# Variants of a minibinder against a molluscan BLUF domain-containing protein

The starting design was a 67-residue minibinder that sat with its three strands against a BLUF domain-containing protein from Mollusca. All structures and binding effects described here were computed, not measured.

Target sequence (possibly one domain of the protein): MASEIEEQEDDSFYDIHRTSLLDVIEDKNRAANRKSLIHRMVIVSKLRDPDADRKQIGIKYEEKLKNLQGEGVTGLMLIYMKHVVHIVETSSEFLLETIKDLYNSEVNERGFVSSSKILNITHNISDRLFNQWNFRALEIQVHRLEAYEPSESTDRLVIDILSQLLKLGSYLSKQPKQSLKNALDSLHERVPDMLPFEAAVHYLLEEDDVCMYDLSEYLDLYQKPFDVQSDTDLVWPLPVRLFPYN

Starting binder: EPSADEVVRLSREAVEQFAADNGLPVERFEVGALLLLLDKRTGRWILIVLILDKRDGEFYEVTIYIN

Folding the sequences together gives this model.
Amino acid sequence: MASEIEEQEDDSFYDIHRTSLLDVIEDKNRAANRKSLIHRMVIVSKLRDPDADRKQIGIKYEEKLKNLQGEGVTGLMLIYMKHVVHIVETSSEFLLETIKDLYNSEVNERGFVSSSKILNITHNISDRLFNQWNFRALEIQVHRLEAYEPSESTDRLVIDILSQLLKLGSYLSKQPKQSLKNALDSLHERVPDMLPFEAAVHYLLEEDDVCMYDLSEYLDLYQKPFDVQSDTDLVWPLPVRLFPYN
Amino acid sequence: EPSADEVVRLSREAVEQFAADNGLPVERFEVGALLLLLDKRTGRWILIVLILDKRDGEFYEVTIYIN
């Protein structure tokens, strides 16, 4: 019986999140009623090599998605000059695979990211906001990233970034199919307000706030054995943001 | 602590109340994101619901205090 997990420390995630393994099991049990449940995740990352060809990073990641999951992944990856903002909608299984893959990139000296944080996971969304998965490399210069001093709390910054990305997804979903490429190619010109500010992303990655998890913390929570199933390599307690509410 | 069923119920109720308060059909709205937060100062659970208006793509924030 594995009891080393600090389940009481994750009370803030509620018992519903401590039973995320149950959610995975319920996905499998619901196969007779529904195909699968879809979740939405937002991750921010720091690029390992700011001089790397960011378009090639996007192309390689797109190929990796095809090899790992096939279909069923939708979302948008925004590759800034030094950071990545990724909103993705997929099944529970691919969600975890995405996190594992990004962690492997983080610990590998040749990986494309050097650090990442999960800003939010929303389970069981009713409808996808994105029709397909896309990426774009953004040519937006941000002067003196480290001089950024937010007037808002960390939780407010996360909510604002979530809102921007959700509005962006809604905007793109309303584009005719023949106009989608042009809309994606002109994001900065047409909807600059819907693009998270790179300095805010940089700030969030540097903060040691309990409301966000780096990838190793997330995987440590989910990969520790629990006395539930012998075949439970992946346990799904949902990360919870903890902070004083003001 | 809220259960998974309670969080789902609360989020749906938030959308229904939001639609009713605005005199609009509930089918116009959906949940875009959920954030479940614990206010360590008070011990209260807070559910933040980002509600999508499917007609115009606008989002609205509703805060639910749980306990």
């Amino acid at each position: 019986m594995a009891s080393e997990i600090e389940e009481q420390e994750d009370d803030s995630f509620y018992d519903i999140h401590r039973t995320s393994l149950l959610d995975v099991i319920e996905d499998k049990n619901r196969a007779a009623n529904r195909k699968s449940l879809i979740h939405r995740m937002v991750i921010v990352s720091k690029l390992r090599d700011p001089d790397a060809d960011r378009k090639q990073i996007g192309i390689k990641y797109e190929e990796k998605l095809k090899n790992l999951q096939g279909e069923g992944v939708t979302g948008l990856m925004l590759i800034y000059m030094k950071h990545v903002v990724h909103i993705v909608e997929t099944s529970s299984e691919f969600l975890l695979e995405t996190i594992k893959d990004l962690y492997n990139s983080e610990v590998n000296e040749r990986g494309f990211v050097s650090s990442s944080k999960i800003l939010n996971i929303t389970h069981n969304i009713s409808d996808r906001l994105f029709n397909q998965w896309n990426f774009r490399a953004l040519e937006i210069q941000v002067h003196r990233l480290e001089a950024y001093e937010p007037s808002e709390s960390t939780d407010r910054l996360v909510i604002d970034i979530l809102s921007q990305l959700l509005k962006l997804g809604s905007y793109l979903s309303k584009q005719p199919k023949q106009s989608l490429k042009n809309a994606l190619d002109s994001l900065h010109e047409r909807v600059p307000d819907m693009l998270p500010f790179e300095a805010a992303v940089h700030y969030l990655l540097e903060e040691d706030d309990v409301c966000m998890y780096d990838l190793s913390e997330y995987l440590d929570l989910y990969q520790k054995p629990f006395d539930v199933q012998s075949d439970t390599d992946l346990v799904w307690p949902l990360p919870v943001r903890l902070f004083p509410y003001n | 602590e809220p259960s998974a069923d309670e969080v789902v119920r609360l989020s749906r109720e938030a959308v229904e109340q939001f639609a009713a308060d605005n005199g609009l059909p509930v089918e116009r709205f959906e949940v875009g994101a959920l954030l479940l937060l614990l206010d360590k100062r008070t011990g209260r659970w807070i559910l933040i619901v980002l509600i999508l208006d499917k007609r115009d793509g606008e989002f609205y924030e509703v805060t639910i205090y749980i306990n």

In the binder's first strand, G32 made a backbone hydrogen bond to target R40, and L34 did likewise with target N120 and T122. Binder L35, L50 and F59 together covered a helical surface formed by target I159, L162, L166 and K167. In the third strand, E58 and E61 formed salt bridges with target K167 and R156, respectively. Each variant was compared with the parent sequence, meaning the best design up to that point.

1. E61→Y, in the third strand, made predicted affinity much lower. Glutamate had paired with target R156, whereas the tyrosine variant could not be placed reliably on the target. Losing the charge pair, adding a bulky ring, or both may have been responsible. The parent sequence was kept.

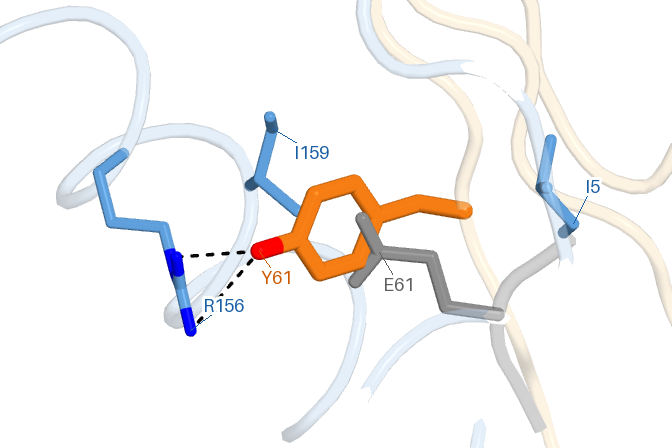
E61→Y is shown with the old side chain in gray, the new one in orange, and target I5, R156 and I159 in blue. Here and below, any dashes link polar atoms that lie close in one sampled model; only those that persist from model to model count as bonds in the text.

2. With E30→T, in the first strand, computed binding went up. Glutamate had held a negative charge near target D127, while threonine hydrogen-bonded to target S126 and D127 in a shifted pose. A neutral polar group probably suited this acidic loop because it could bond without being repelled. T30 was carried forward.

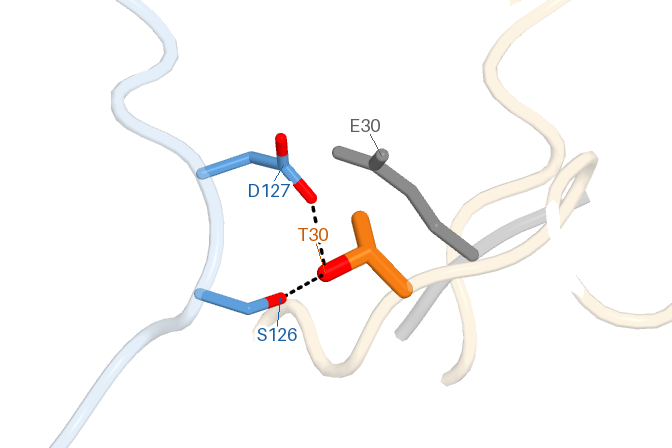
E30→T is shown beside target S126 and D127.

3. E61→Y, now on the parent sequence containing T30, was expected to reduce affinity sharply. Again the salt bridge to target R156 was removed and no dependable pose emerged, so E61 stayed.

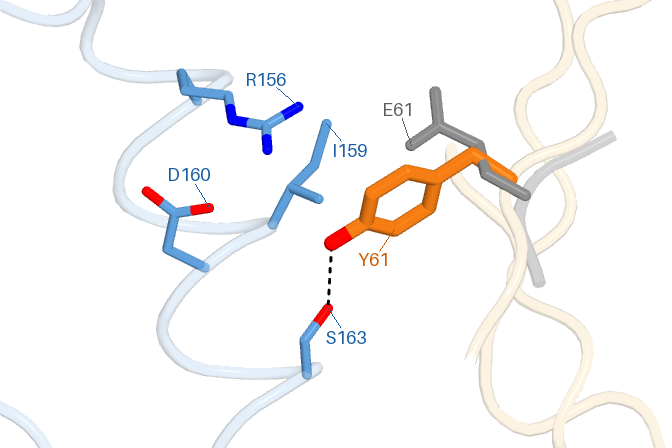
E61→Y is shown with target R156, I159, D160 and S163.

4. Predicted affinity was higher with A4→T, in the first helix. Alanine had rested against target L21; after the binder shifted, threonine lay against target H123. The larger side chain may have fitted this surface better, although its effect could not be separated from the movement. T4 joined the parent sequence.

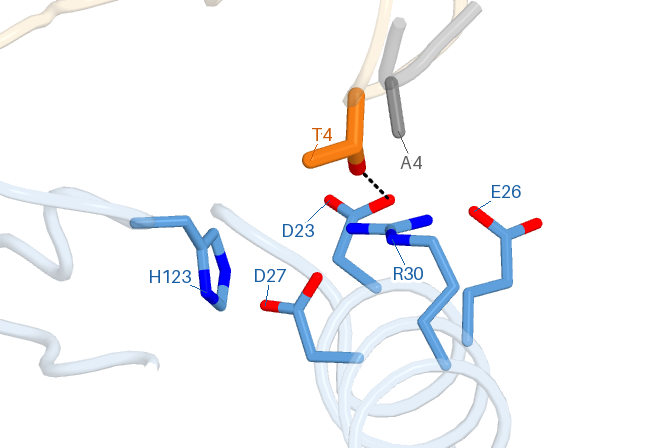
A4→T is shown near target D23, E26, D27, R30 and H123, with the old binder laid onto the new pose.

5. D56→T, in a binder loop, left computed binding about the same. The pose moved, but both residues only grazed target K174, suggesting that the negative charge had contributed little. The replacement was not kept.

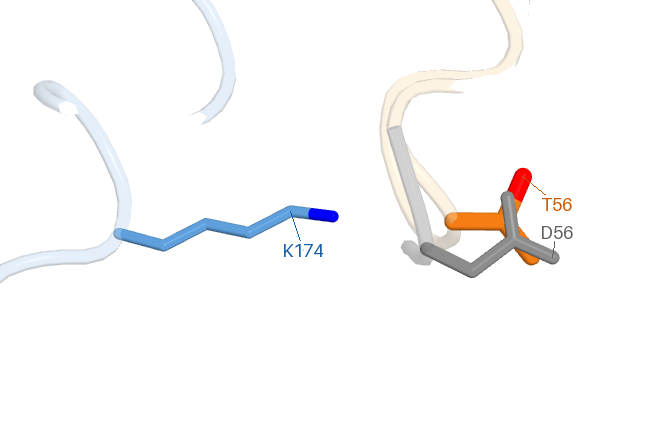
D56→T is shown next to target K174.

6. L38→F, in the first strand, was expected to leave affinity essentially unchanged. Neither residue held a lasting contact with the target, so the ring apparently had nothing to grip. The pose shifted and binder K54 lost its backbone hydrogen bond to target K174. L38 was retained.

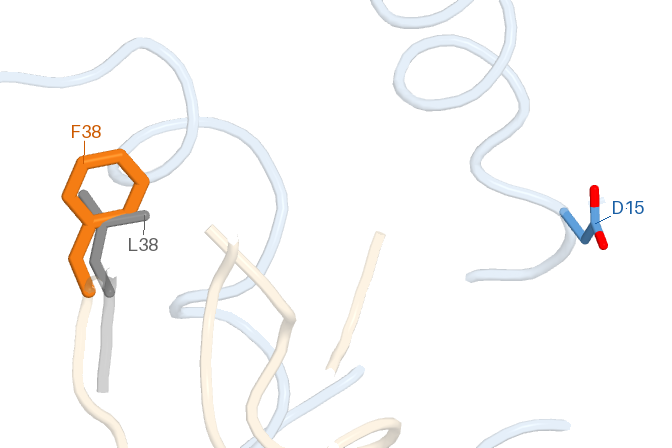
L38→F is shown alongside target D15.

7. Predicted affinity held level with K40→R, in a binder loop. The replacement preserved the positive charge, and neither side chain engaged the target consistently in this comparison. The parent sequence stood.

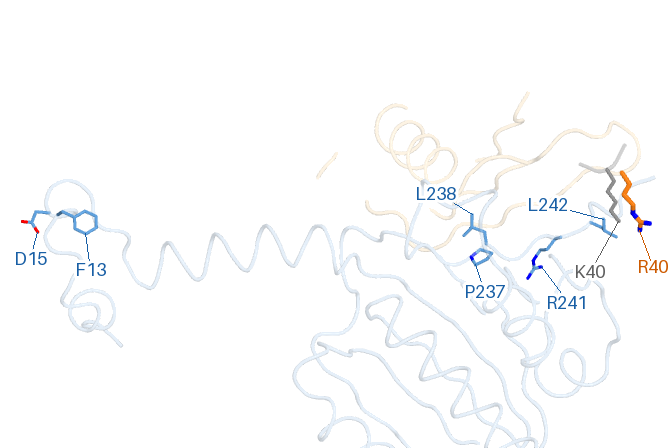
Binder K40→R is shown with target F13, D15, P237, L238, R241 and L242.

8. G57→A, in the third strand, made no appreciable difference to computed binding. Despite a shift in pose, alanine merely brushed target K167, S170 and K174, as glycine had. The added methyl group seemed to gain no useful packing, and G57 remained.

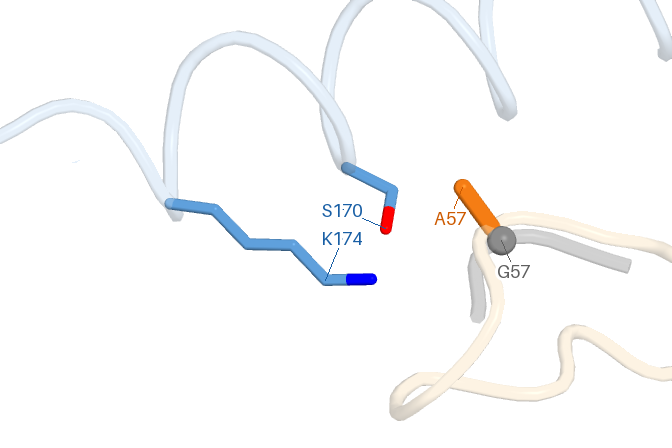
G57→A is shown near target S170 and K174.

9. For D5→P, in the first helix, predicted affinity was similar to that of the parent sequence. The binder moved, but neither residue made a persistent target contact. Proline is often tolerated in a helix's opening turn, which may explain the lack of a penalty. It was not adopted.

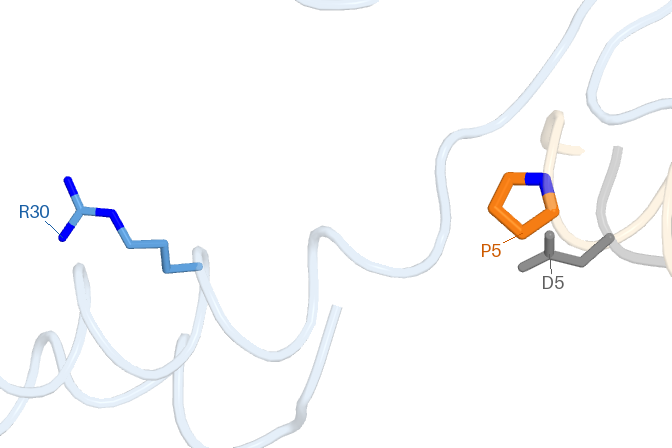
D5→P is shown with target R30.

10. L34→H, in the first strand, was expected to enhance affinity. Histidine preserved leucine's backbone hydrogen bonds to target N120 and T122 and its packing against T122. It also leaned on target H123 and hydrogen-bonded to that residue's backbone. A ring able both to pack and to bond plausibly explained the gain, even though the pose shifted and binder T30 lost its bond to target S126. H34 was carried forward.

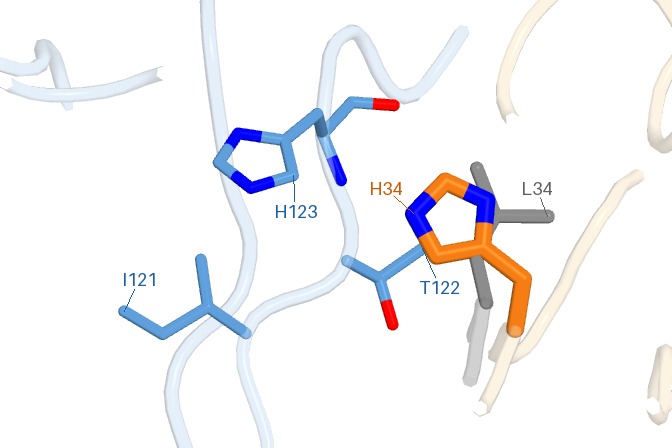
L34→H is shown beside target I121, T122 and H123.

11. When D56→T was repeated with H34 present, computed binding again stayed about level. Contact with target K174 was marginal for either residue. The binder repositioned, and its F59 came away from target S163. D56 was kept.

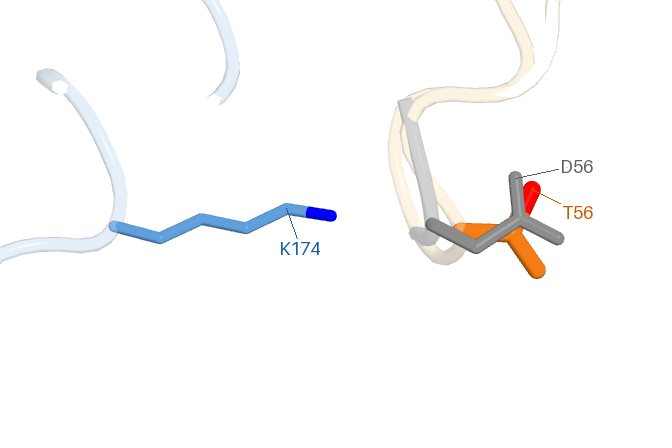
D56→T is shown by target K174, with the old binder superimposed on the new pose.

12. T30→N, in the first strand, left predicted affinity much as it was. Like threonine, asparagine touched and hydrogen-bonded to target D127, and it added a bond to target S126. In the shifted pose, however, binder K54 lost its backbone bond to target K174 and binder F59 lost contact with target S163. These changes may have cancelled out, and T30 stayed.

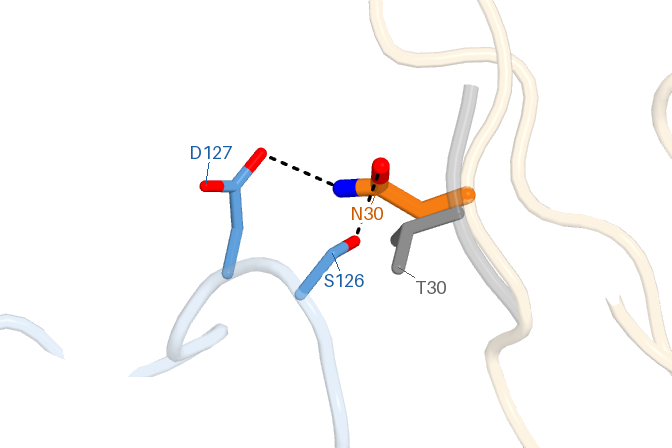
T30→N is shown with target S126 and D127.

13. Computed binding went up with F59→V, in the third strand. Phenylalanine had been lying against target S163 and K167; valine reached both and also target L166. Binder L50 gained contact with target L162, while binder T30 no longer packed against target D127. The compact, strand-favoring valine may have let the sheet sit more snugly on the target helix. V59 entered the parent sequence.

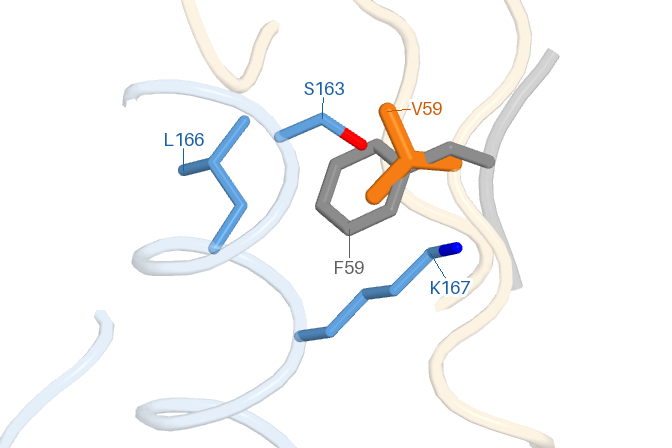
F59→V is shown against target S163, L166 and K167.

14. L37→R, in the first strand, was expected neither to enhance nor to reduce affinity. Leucine had nestled against target Y14 and I16, whereas arginine met target F243 and D155, forming a salt bridge with the latter. As the pose shifted, binder T4 lost its hydrogen bond and packing with target D23, and binder L38 lost its backbone pairing with target D15. The new contacts apparently only offset those lost, and L37 was retained.

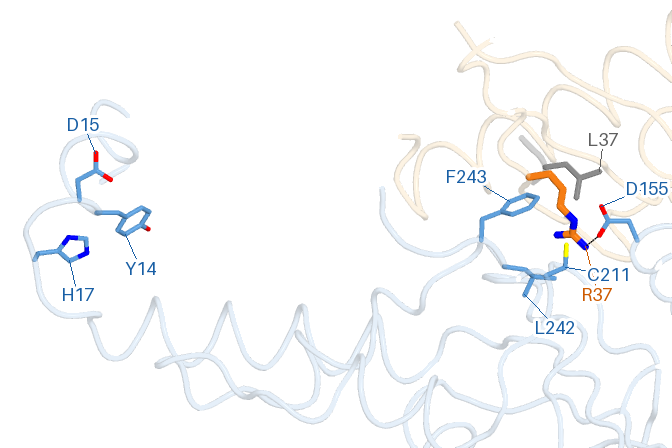
L37→R is shown among target Y14, D15, H17, D155, C211, L242 and F243.

15. D5→P, repeated on the updated parent sequence, left predicted affinity roughly unchanged. This time aspartate had a salt bridge to target R34, and proline offered no stable contact in its place. The pose moved, separating binder T4 from target D23 and binder L37 from target I16. The contacts did not explain why these losses cost so little. D5 stayed.

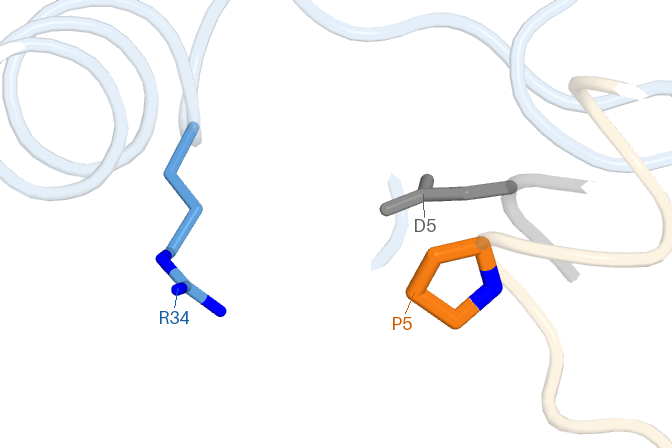
D5→P is shown near target R34.

The best design combined A4→T, E30→T, L34→H and F59→V. Its predicted affinity was far higher than that of the starting design, and its interface was modelled with confidence.

Final binder: EPSTDEVVRLSREAVEQFAADNGLPVERFTVGAHLLLLDKRTGRWILIVLILDKRDGEVYEVTIYIN

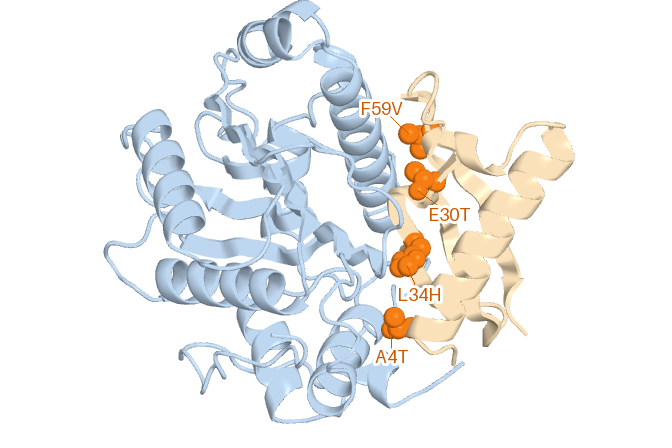
The whole final complex is shown with the target in pale blue, the binder in pale orange, and side chains that differ from the start as orange spheres.

Overall, the predictions favored a binder whose first strand was held by backbone hydrogen bonds, from G32 and H34 to target R40, N120 and T122, and from L36 and L38 to target H17 and D15. Nonpolar binder residues L35, I48, L50 and V59 covered the target helix between I159 and K167, although of these only position 59 was varied.

Among the binder side chains compared, the predictions favored glutamate at 61 opposite target R156, a neutral hydrogen-bonding residue at 30 beside target D127, histidine at 34 and threonine at 4 against target H123, and valine over phenylalanine at 59. They argued most strongly against tyrosine at 61, and also against a negative charge at 30. The replacements tried at binder positions 5, 37, 38, 40, 56 and 57 offered no computed advantage.